The target was a BON domain-containing protein from the Terrabacteria group.

Target sequence: MTNKHKLDEISTYEIRVEGLLGKRWANWFAGFTIIPQPDGTTCLTGSIRDQAALHGLLEKIRDLGLILISLQAIETD

Starting antibody Fv, numbered sequentially along each chain: VH: DVKLQESGGGSVKLGGSLKLSCVVSGFTFSKYDMSWVRQTPEKRLELVAVINSNGSHTYYPDNVKGRFTISRDNAENTLYLQMSSLKSEDTALYYCARLIRGLRVPAYWGQGTSVTVSS VL: DIQLTQSPASLAVSLGQRATISCRASQSVDGIFVSELHWYQHKPGQPPKLLIKYASKLVSGVPARFSGSGSGTDFTLNIHPVEEEDTATYYCQHTLSDPWTFGGGTKLEIK

Co-folded model of the target and the binder:
């Protein structure tokens, strides 16, 4: 079954993980902005094509052993 | 209406300094990442600097790194670019730009302020 | 750094016809989910205007006669039908990695 939102809308998400991720993680998250925070977490911000891609990214985060703290959709223009 | 108004451009000698300002209105400034983009006399567009919404992170391409400083005052709705050690290749029209929220795509641009670096 | 090469450097198109502008990247600009390639229109005396993001997503308020396509290293902006107001220089831009860069521009004139 085709999910119309997955095909028609690109959404922007901010994903926070525990730990400080340096620039070497850029290859795993091509196109995402990776900003380590003073509190020991890292914000990953980027565009995701659809819900299937979002769930795939969450599975990648789990498989890399990263601890997910939060996920937020960001309203864009 | 989103408005961005650059100022502070002018003529300056090689090795000199100049500070550009961009006053913004029509949106919640503190929610947006901002950038400076310049257009050279050859009509090429070049990234100059990026600053995130709270000012905690900045980015500079190598050709300006160490010479330029982007900063912001969220209480005064103003973006700044401090330029020093200016070179002839810095001659350009400098645009203040608002990035799409959460992205590195400059979607709203000002009219630009002209900087001329002369010997 | 990723270099974007636009072609042609300029073109003249009759009113009502199709304009086709190419952007080629020195390496893929595909992110893990989307092509990080965008198109701008720049008219003299005005700031640049974002037309298309992510290769093919038309920005709100941009006429439907603008369309984009492509992936990887090869991208196209199409304008059909071309109207008088489309006289401008068009730039592609990528945001895959720092520094994001612009193509050299394509000047469109209406005959």

All structures, and all verdicts on whether binding rose, fell or held, were computed rather than measured.

## Round 1

Light-chain I32L/E36G changed two CDR-L1 residues. Ile32 lay against target Phe32 and shared a backbone hydrogen bond with target Ala30, while Glu36 touched target Gly31. With this pair, affinity was predicted to fall, and the starting design was kept. The variant could not be placed reliably, leaving the responsible substitution unknown.

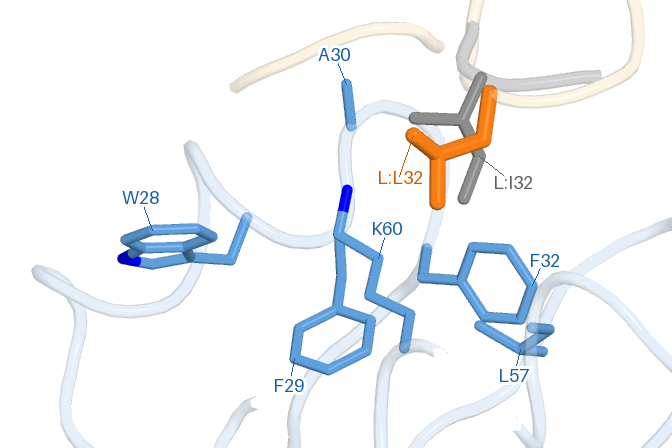
Light-chain I32L near target Phe29, Ala30 and Phe32, with the old side chain gray, the new one orange and target residues blue. Each close-up shows one of several predicted models, with close polar atoms joined by dashes; some don't hold up in repeat predictions, and the text doesn't count them.

## Round 2

Light-chain V34L lengthened a CDR-L1 side chain that touched target Ile10. The result was a predicted improvement, and this became the working design. Leu34 kept Ile10 and also reached target Ser47 and Arg49, while light-chain Ile32 gained target Phe29. The extra carbon probably filled space that valine had left open.

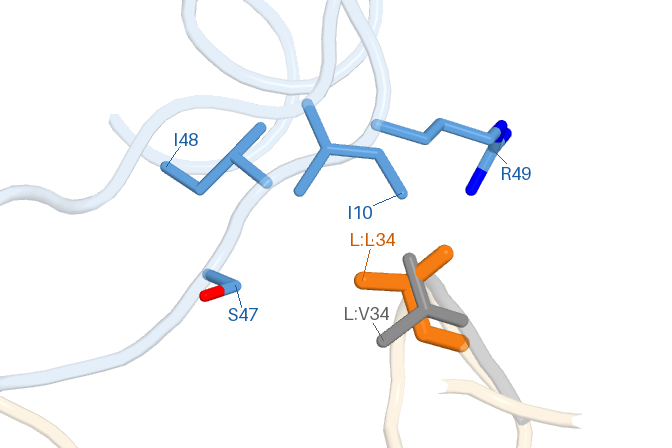
Light-chain V34L beside target Ile10, Ser47 and Arg49.

## Round 3

Light-chain Y54R/T95N replaced a CDR-L2 tyrosine that rested against target Ile10 and hydrogen-bonded to target Ser47, and a CDR-L3 threonine that grazed target Gly31. Predicted binding deteriorated sharply versus the working design. No dependable structure emerged. Losing a ring that offered both a nonpolar face and a hydroxyl was a plausible cause, though neither substitution was tested alone.

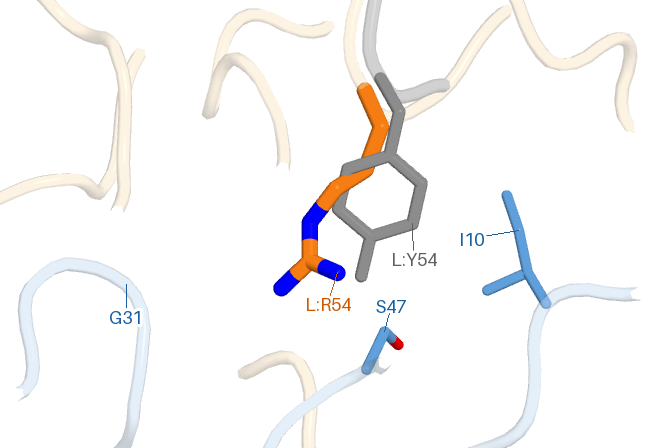
Light-chain Y54R with target Ile10, Gly31 and Ser47.

## Round 4

Light-chain G31L added a side chain to CDR-L1 where glycine only brushed target Ala30 and Gly31. With leucine there, affinity was expected to drop steeply. The binding mode became uncertain. Leucine may have crowded the target loop, or CDR-L1 may have needed a backbone shape that favors glycine.

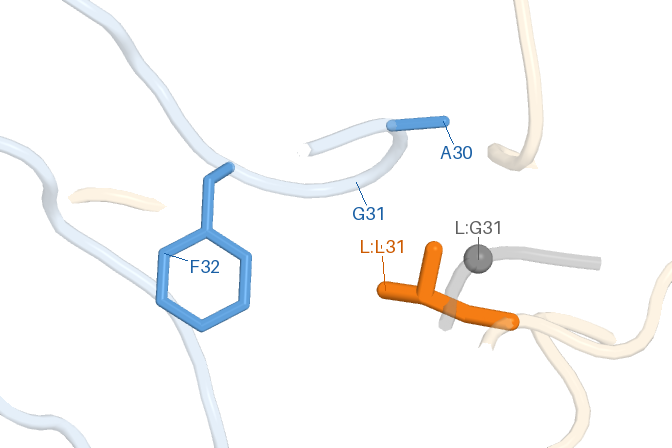
Light-chain G31L near target Ala30, Gly31 and Phe32.

## Round 5

Light-chain G31Q/E36F enlarged the same glycine and put an aromatic ring in place of Glu36, which touched target Gly31. This was a large predicted setback, with no trustworthy placement. Losing the glycine could have sufficed, as in round 4, so little was learned about Phe36.

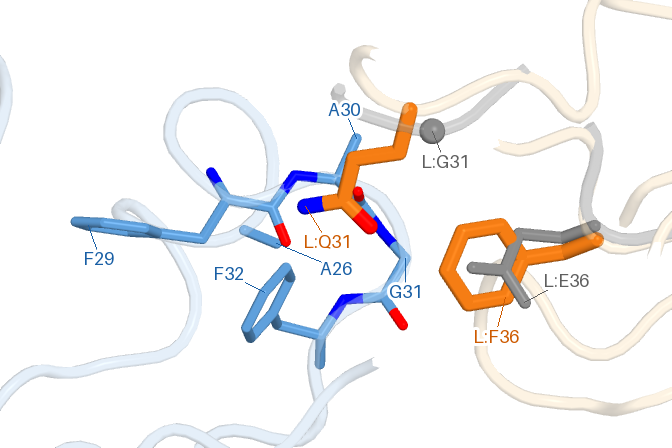
Light-chain G31Q/E36F laid onto the earlier design's pose, near target Phe29, Ala30, Gly31 and Phe32.

## Round 6

Heavy-chain R101Y was combined with light-chain I32L/F33A. Arg101, in CDR-H3, lay against target Ile74, and Ile32 against target Phe29, Ala30 and Phe32. Phe33 nestled among target Phe32, Ile48, Arg49, Ala53 and Leu57, with a backbone hydrogen bond involving Arg49.

Computed binding fell far below that of the working design, and the complex was poorly defined. Alanine would leave that largely hydrophobic pocket nearly empty, making F33A the main suspect.

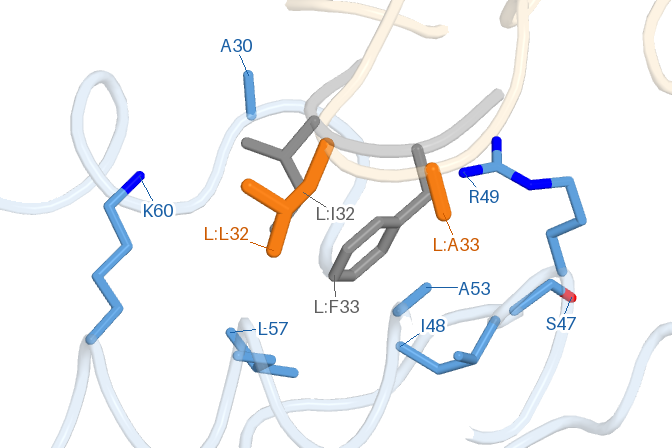
Light-chain I32L/F33A among target Ala30, Ile48, Arg49, Ala53 and Leu57.

## Round 7

Light-chain G31A added just a methyl group beside target Ala30 and Gly31. With alanine there, affinity was predicted to fall heavily. Again no reliable pose was found. Since even this small side chain was costly, the position probably required glycine's backbone freedom or a very close approach to the target.

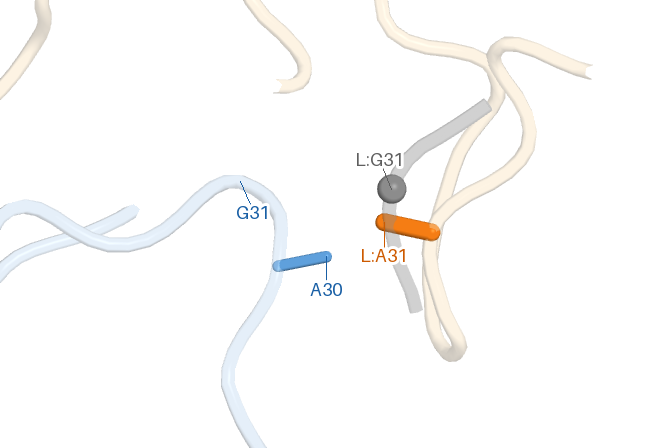
Light-chain G31A beside target Ala30 and Gly31.

## Round 8

Light-chain K57Y replaced a CDR-L2 lysine that leaned on target Ile10. The change was predicted to be about neutral and was not kept. Tyr57 touched the same isoleucine, suggesting that either lysine's carbon chain or a ring could cover it, and that the charge mattered little.

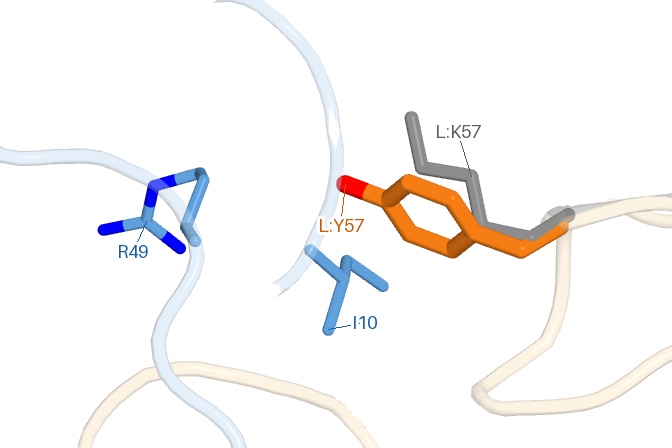
Light-chain K57Y near target Ile10 and Arg49.

## Round 9

Heavy-chain L103H accompanied light-chain F33L/E36S. Leu103, in CDR-H3, sat against target Thr12 and Gly46, Phe33 filled the hydrophobic pocket, and Glu36 touched target Gly31. Modelled binding deteriorated greatly, and the variant had no convincing pose. Leucine may have been too small to replace the ring, but the two polar substitutions could also have contributed.

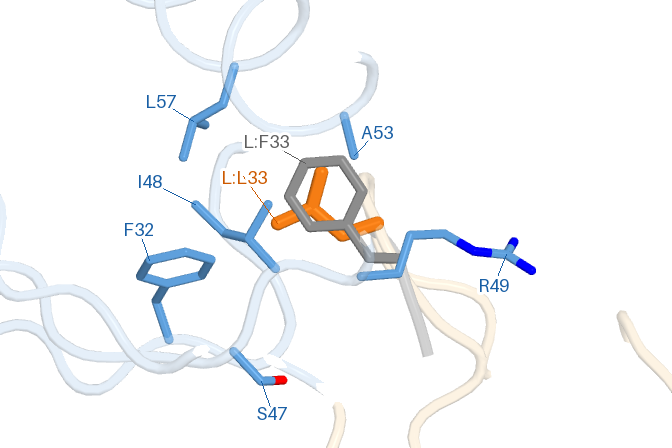
Light-chain F33L among target Phe32, Ile48, Ala53 and Leu57.

## Round 10

Light-chain F33L/L34F/E36N swapped the pocket phenylalanine with the neighboring leucine, which touched target Ile10, Ser47 and Arg49, and replaced the glutamate beside target Gly31. With all three, affinity was expected to fall a long way. The structure was too uncertain to interpret, but a ring one position along apparently did not compensate for the other changes.

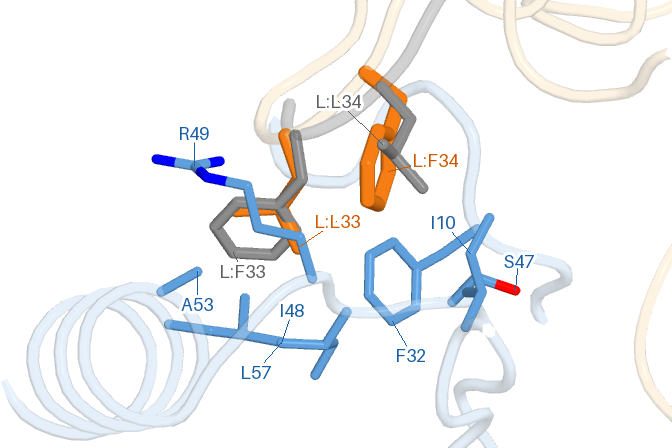
Light-chain F33L/L34F with target Ile10, Phe32, Ser47, Arg49 and Leu57.

## Round 11

Heavy-chain R101N shortened the residue against target Ile74, and light-chain D30S altered a CDR-L1 position with no lasting target contact. The pair was a roughly neutral change in predicted binding and was not carried forward.

Asn101 kept Ile74 and hydrogen-bonded to the backbone of target Glu75, while Ser30 remained uninvolved. Heavy-chain Arg104 gained target Thr33, and light-chain Leu96 formed a backbone hydrogen bond with target Gly31. The contacts did not explain the lack of a net gain.

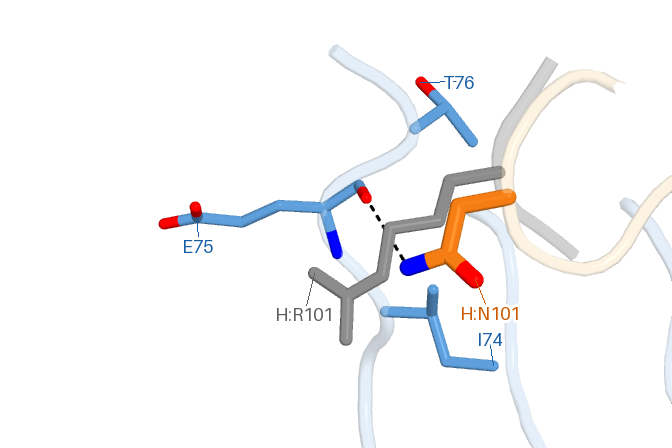
Heavy-chain R101N near target Ile74, Glu75 and Thr76.

## Round 12

Heavy-chain A107L enlarged a CDR-H3 residue that had no consistent target contact. It came with light-chain I32L, at the position touching target Phe29, Ala30 and Phe32. Predicted binding improved, and both substitutions entered the working design.

Leu107 reached target Asp77. Leu32 kept both phenylalanines and the backbone bond to Ala30, though it no longer pressed against that residue. The added CDR-H3 contact may have helped, but the credit could not be divided. Leu32 was tolerated here, which pointed toward E36G as the problem in round 1.

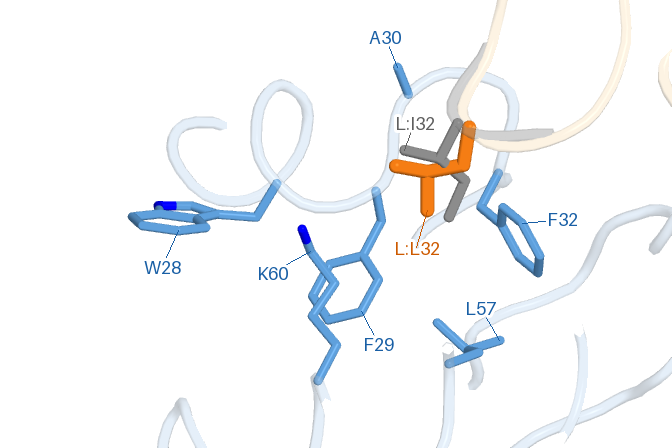
Light-chain I32L with target Phe29, Ala30, Phe32 and Lys60.

## Round 13

Heavy-chain H57E/L99G was joined by light-chain G31S. His57, in CDR-H2, touched target Ile35, Leu99 made no regular target contact, and Gly31 skimmed target Ala30 and Gly31. With these substitutions, affinity was predicted to drop markedly, and no credible complex resulted. Given rounds 4 and 7, losing the light-chain glycine could have been enough.

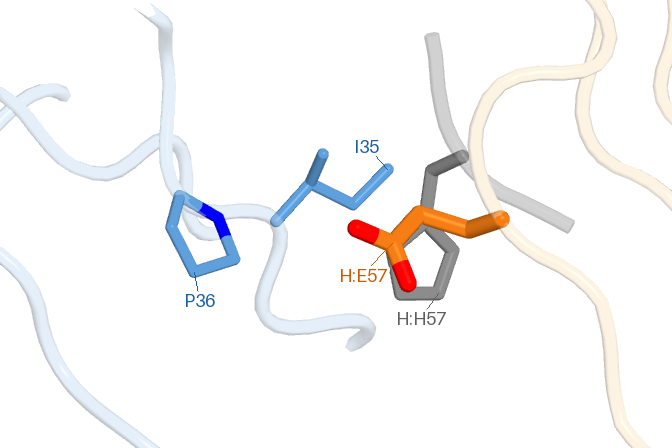
Heavy-chain H57E near target Ile35 and Pro36.

## Round 14

Heavy-chain L103Y came with light-chain F33L/L34M. Leu103 had covered target Thr12 and Gly46, Phe33 the hydrophobic pocket, and Leu34 target Ile10, Ser47 and Arg49. The outcome was a major predicted setback, without a settled pose. Every variant lacking Phe33 had fared this way, suggesting that the pocket needed the ring, although each also carried other substitutions.

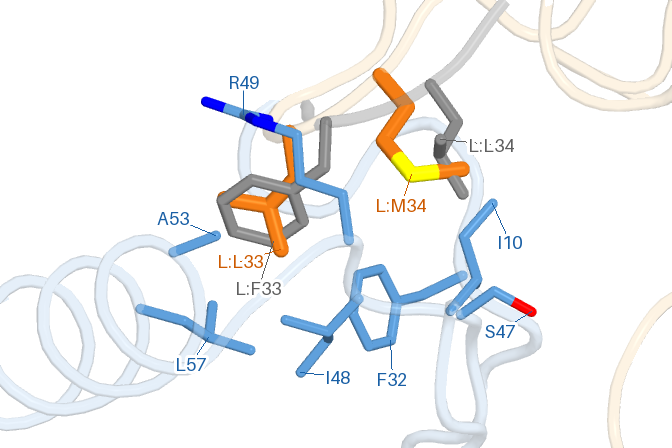
Light-chain F33L/L34M with target Ile10, Phe32, Ile48, Arg49 and Leu57.

## Round 15

Heavy-chain R101M/G102S changed adjacent CDR-H3 residues. Arg101 touched target Ile74, and Gly102 lightly contacted target Thr12, Thr45, Gly46 and Ile74. Computed binding deteriorated versus the working design.

Met101 kept Ile74 and Ser102 pressed against Thr45, so no obvious lost contact explained the decline. Because position 101 had accepted asparagine in round 11, serine may have been at fault, perhaps by constraining the loop.

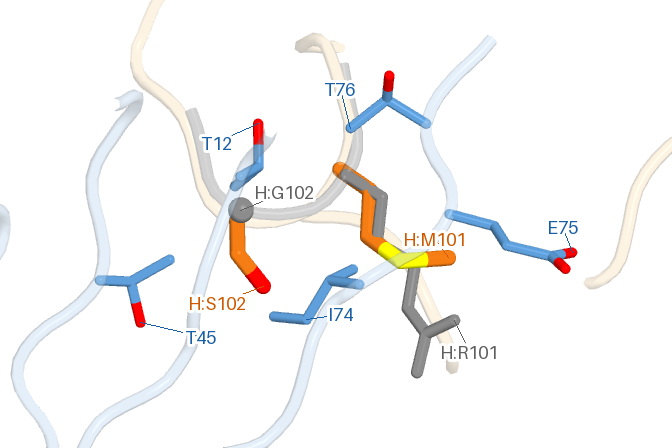
Heavy-chain R101M/G102S near target Thr12, Thr45 and Ile74.

## Round 16

Heavy-chain N52Y/H57S/I100M altered CDR-H2, where Asn52 grazed target Ile35 and His57 lay against it, and CDR-H3, where Ile100 touched target Thr76. With this set, affinity was predicted to rise, and all three joined the working design.

Tyr52 covered target Thr33 and Ile35. Ser57 only brushed target Ile35 and Pro36, and Met100 just reached target Asp77. Heavy-chain Arg104 gained a hydrogen bond to the target Phe32 backbone, and light-chain Leu96 a backbone bond with target Gly31, while heavy-chain Tyr32 lost its bond to Asp77. The new ring plausibly covered this strand better, with serine making room, but no substitution was isolated.

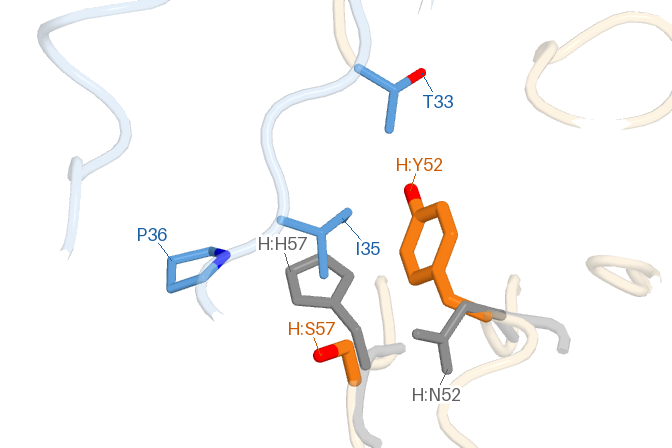
Heavy-chain N52Y/H57S beside target Thr33, Ile35 and Pro36.

## Round 17

Heavy-chain L103G removed the side chain resting on target Thr12 and Gly46. This was a predicted setback and was discarded. Gly103 held no lasting contact, so leucine had probably contributed by covering that strand surface, and perhaps by steadying the loop.

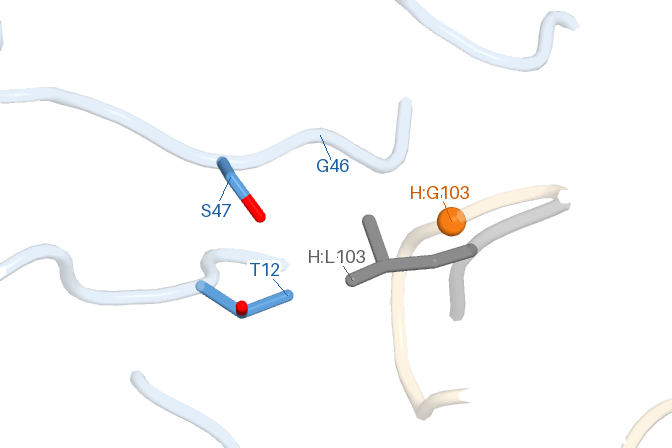
Heavy-chain L103G near target Thr12, Gly46 and Ser47.

## Round 18

Heavy-chain N54D put a negative charge on a CDR-H2 residue that lightly touched target Ile35, Pro36 and Gln37. Predicted binding deteriorated, and Asn54 stayed. Asp54 still grazed Ile35 and Gln37, while the hydrogen bond from heavy-chain Arg104 moved from the backbone of target Phe32 to that of Gly31. These small shifts gave no clear explanation, though an unpaired charge near Ile35 may have been unfavorable.

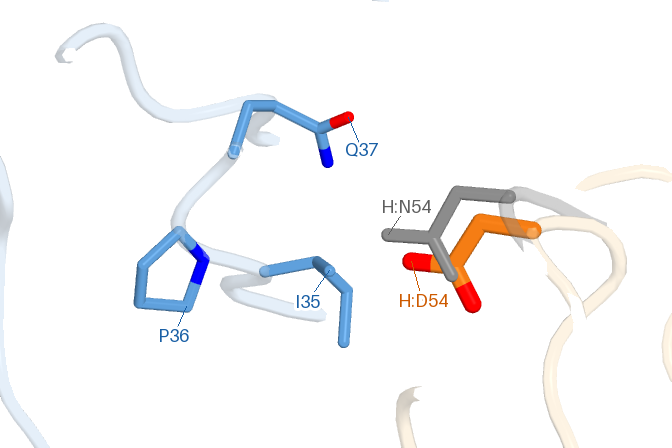
Heavy-chain N54D near target Ile35, Pro36 and Gln37.

## Final design

The best design was that of round 16, carrying heavy-chain N52Y/H57S/I100M/A107L and light-chain I32L/V34L. Its predicted binding was far better than that of the start, and its interface was modelled with moderate confidence.

Final sequence: VH: DVKLQESGGGSVKLGGSLKLSCVVSGFTFSKYDMSWVRQTPEKRLELVAVIYSNGSSTYYPDNVKGRFTISRDNAENTLYLQMSSLKSEDTALYYCARLMRGLRVPLYWGQGTSVTVSS VL: DIQLTQSPASLAVSLGQRATISCRASQSVDGLFLSELHWYQHKPGQPPKLLIKYASKLVSGVPARFSGSGSGTDFTLNIHPVEEEDTATYYCQHTLSDPWTFGGGTKLEIK

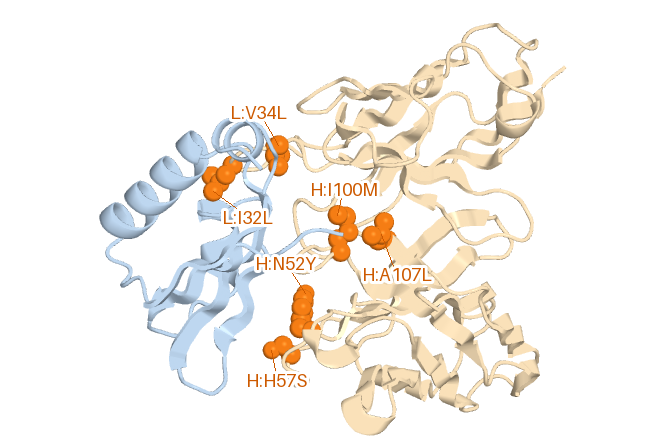
The final complex, with the target pale blue, the binder pale orange and side chains that differ from the start as orange spheres.

## What the predictions favored

The predictions favored an interface anchored by light-chain CDR-L1: glycine at 31, leucine or isoleucine at 32 against target Phe29 and Phe32, phenylalanine at 33 in the pocket by target Ile48, Ala53 and Leu57, and leucine at 34 spanning target Ile10, Ser47 and Arg49. Light-chain Tyr54 supplied a ring and a hydrogen bond at target Ser47, while position 57 accepted lysine or tyrosine.

On the heavy chain, the preferred design placed Tyr52 over target Thr33 and Ile35, Leu103 over Thr12 and Gly46, and Leu107 against Asp77. Heavy-chain Arg98 formed a salt bridge with target Asp77, and Arg104 hydrogen-bonded to target Phe32 and Thr33, though neither arginine was varied.

The clearest things to avoid were a side chain at light-chain 31, glycine at heavy-chain 103 and aspartate at heavy-chain 54. The predictions also argued against replacing light-chain Phe33, Glu36 or Tyr54, or heavy-chain Gly102, although that evidence came only from combined substitutions.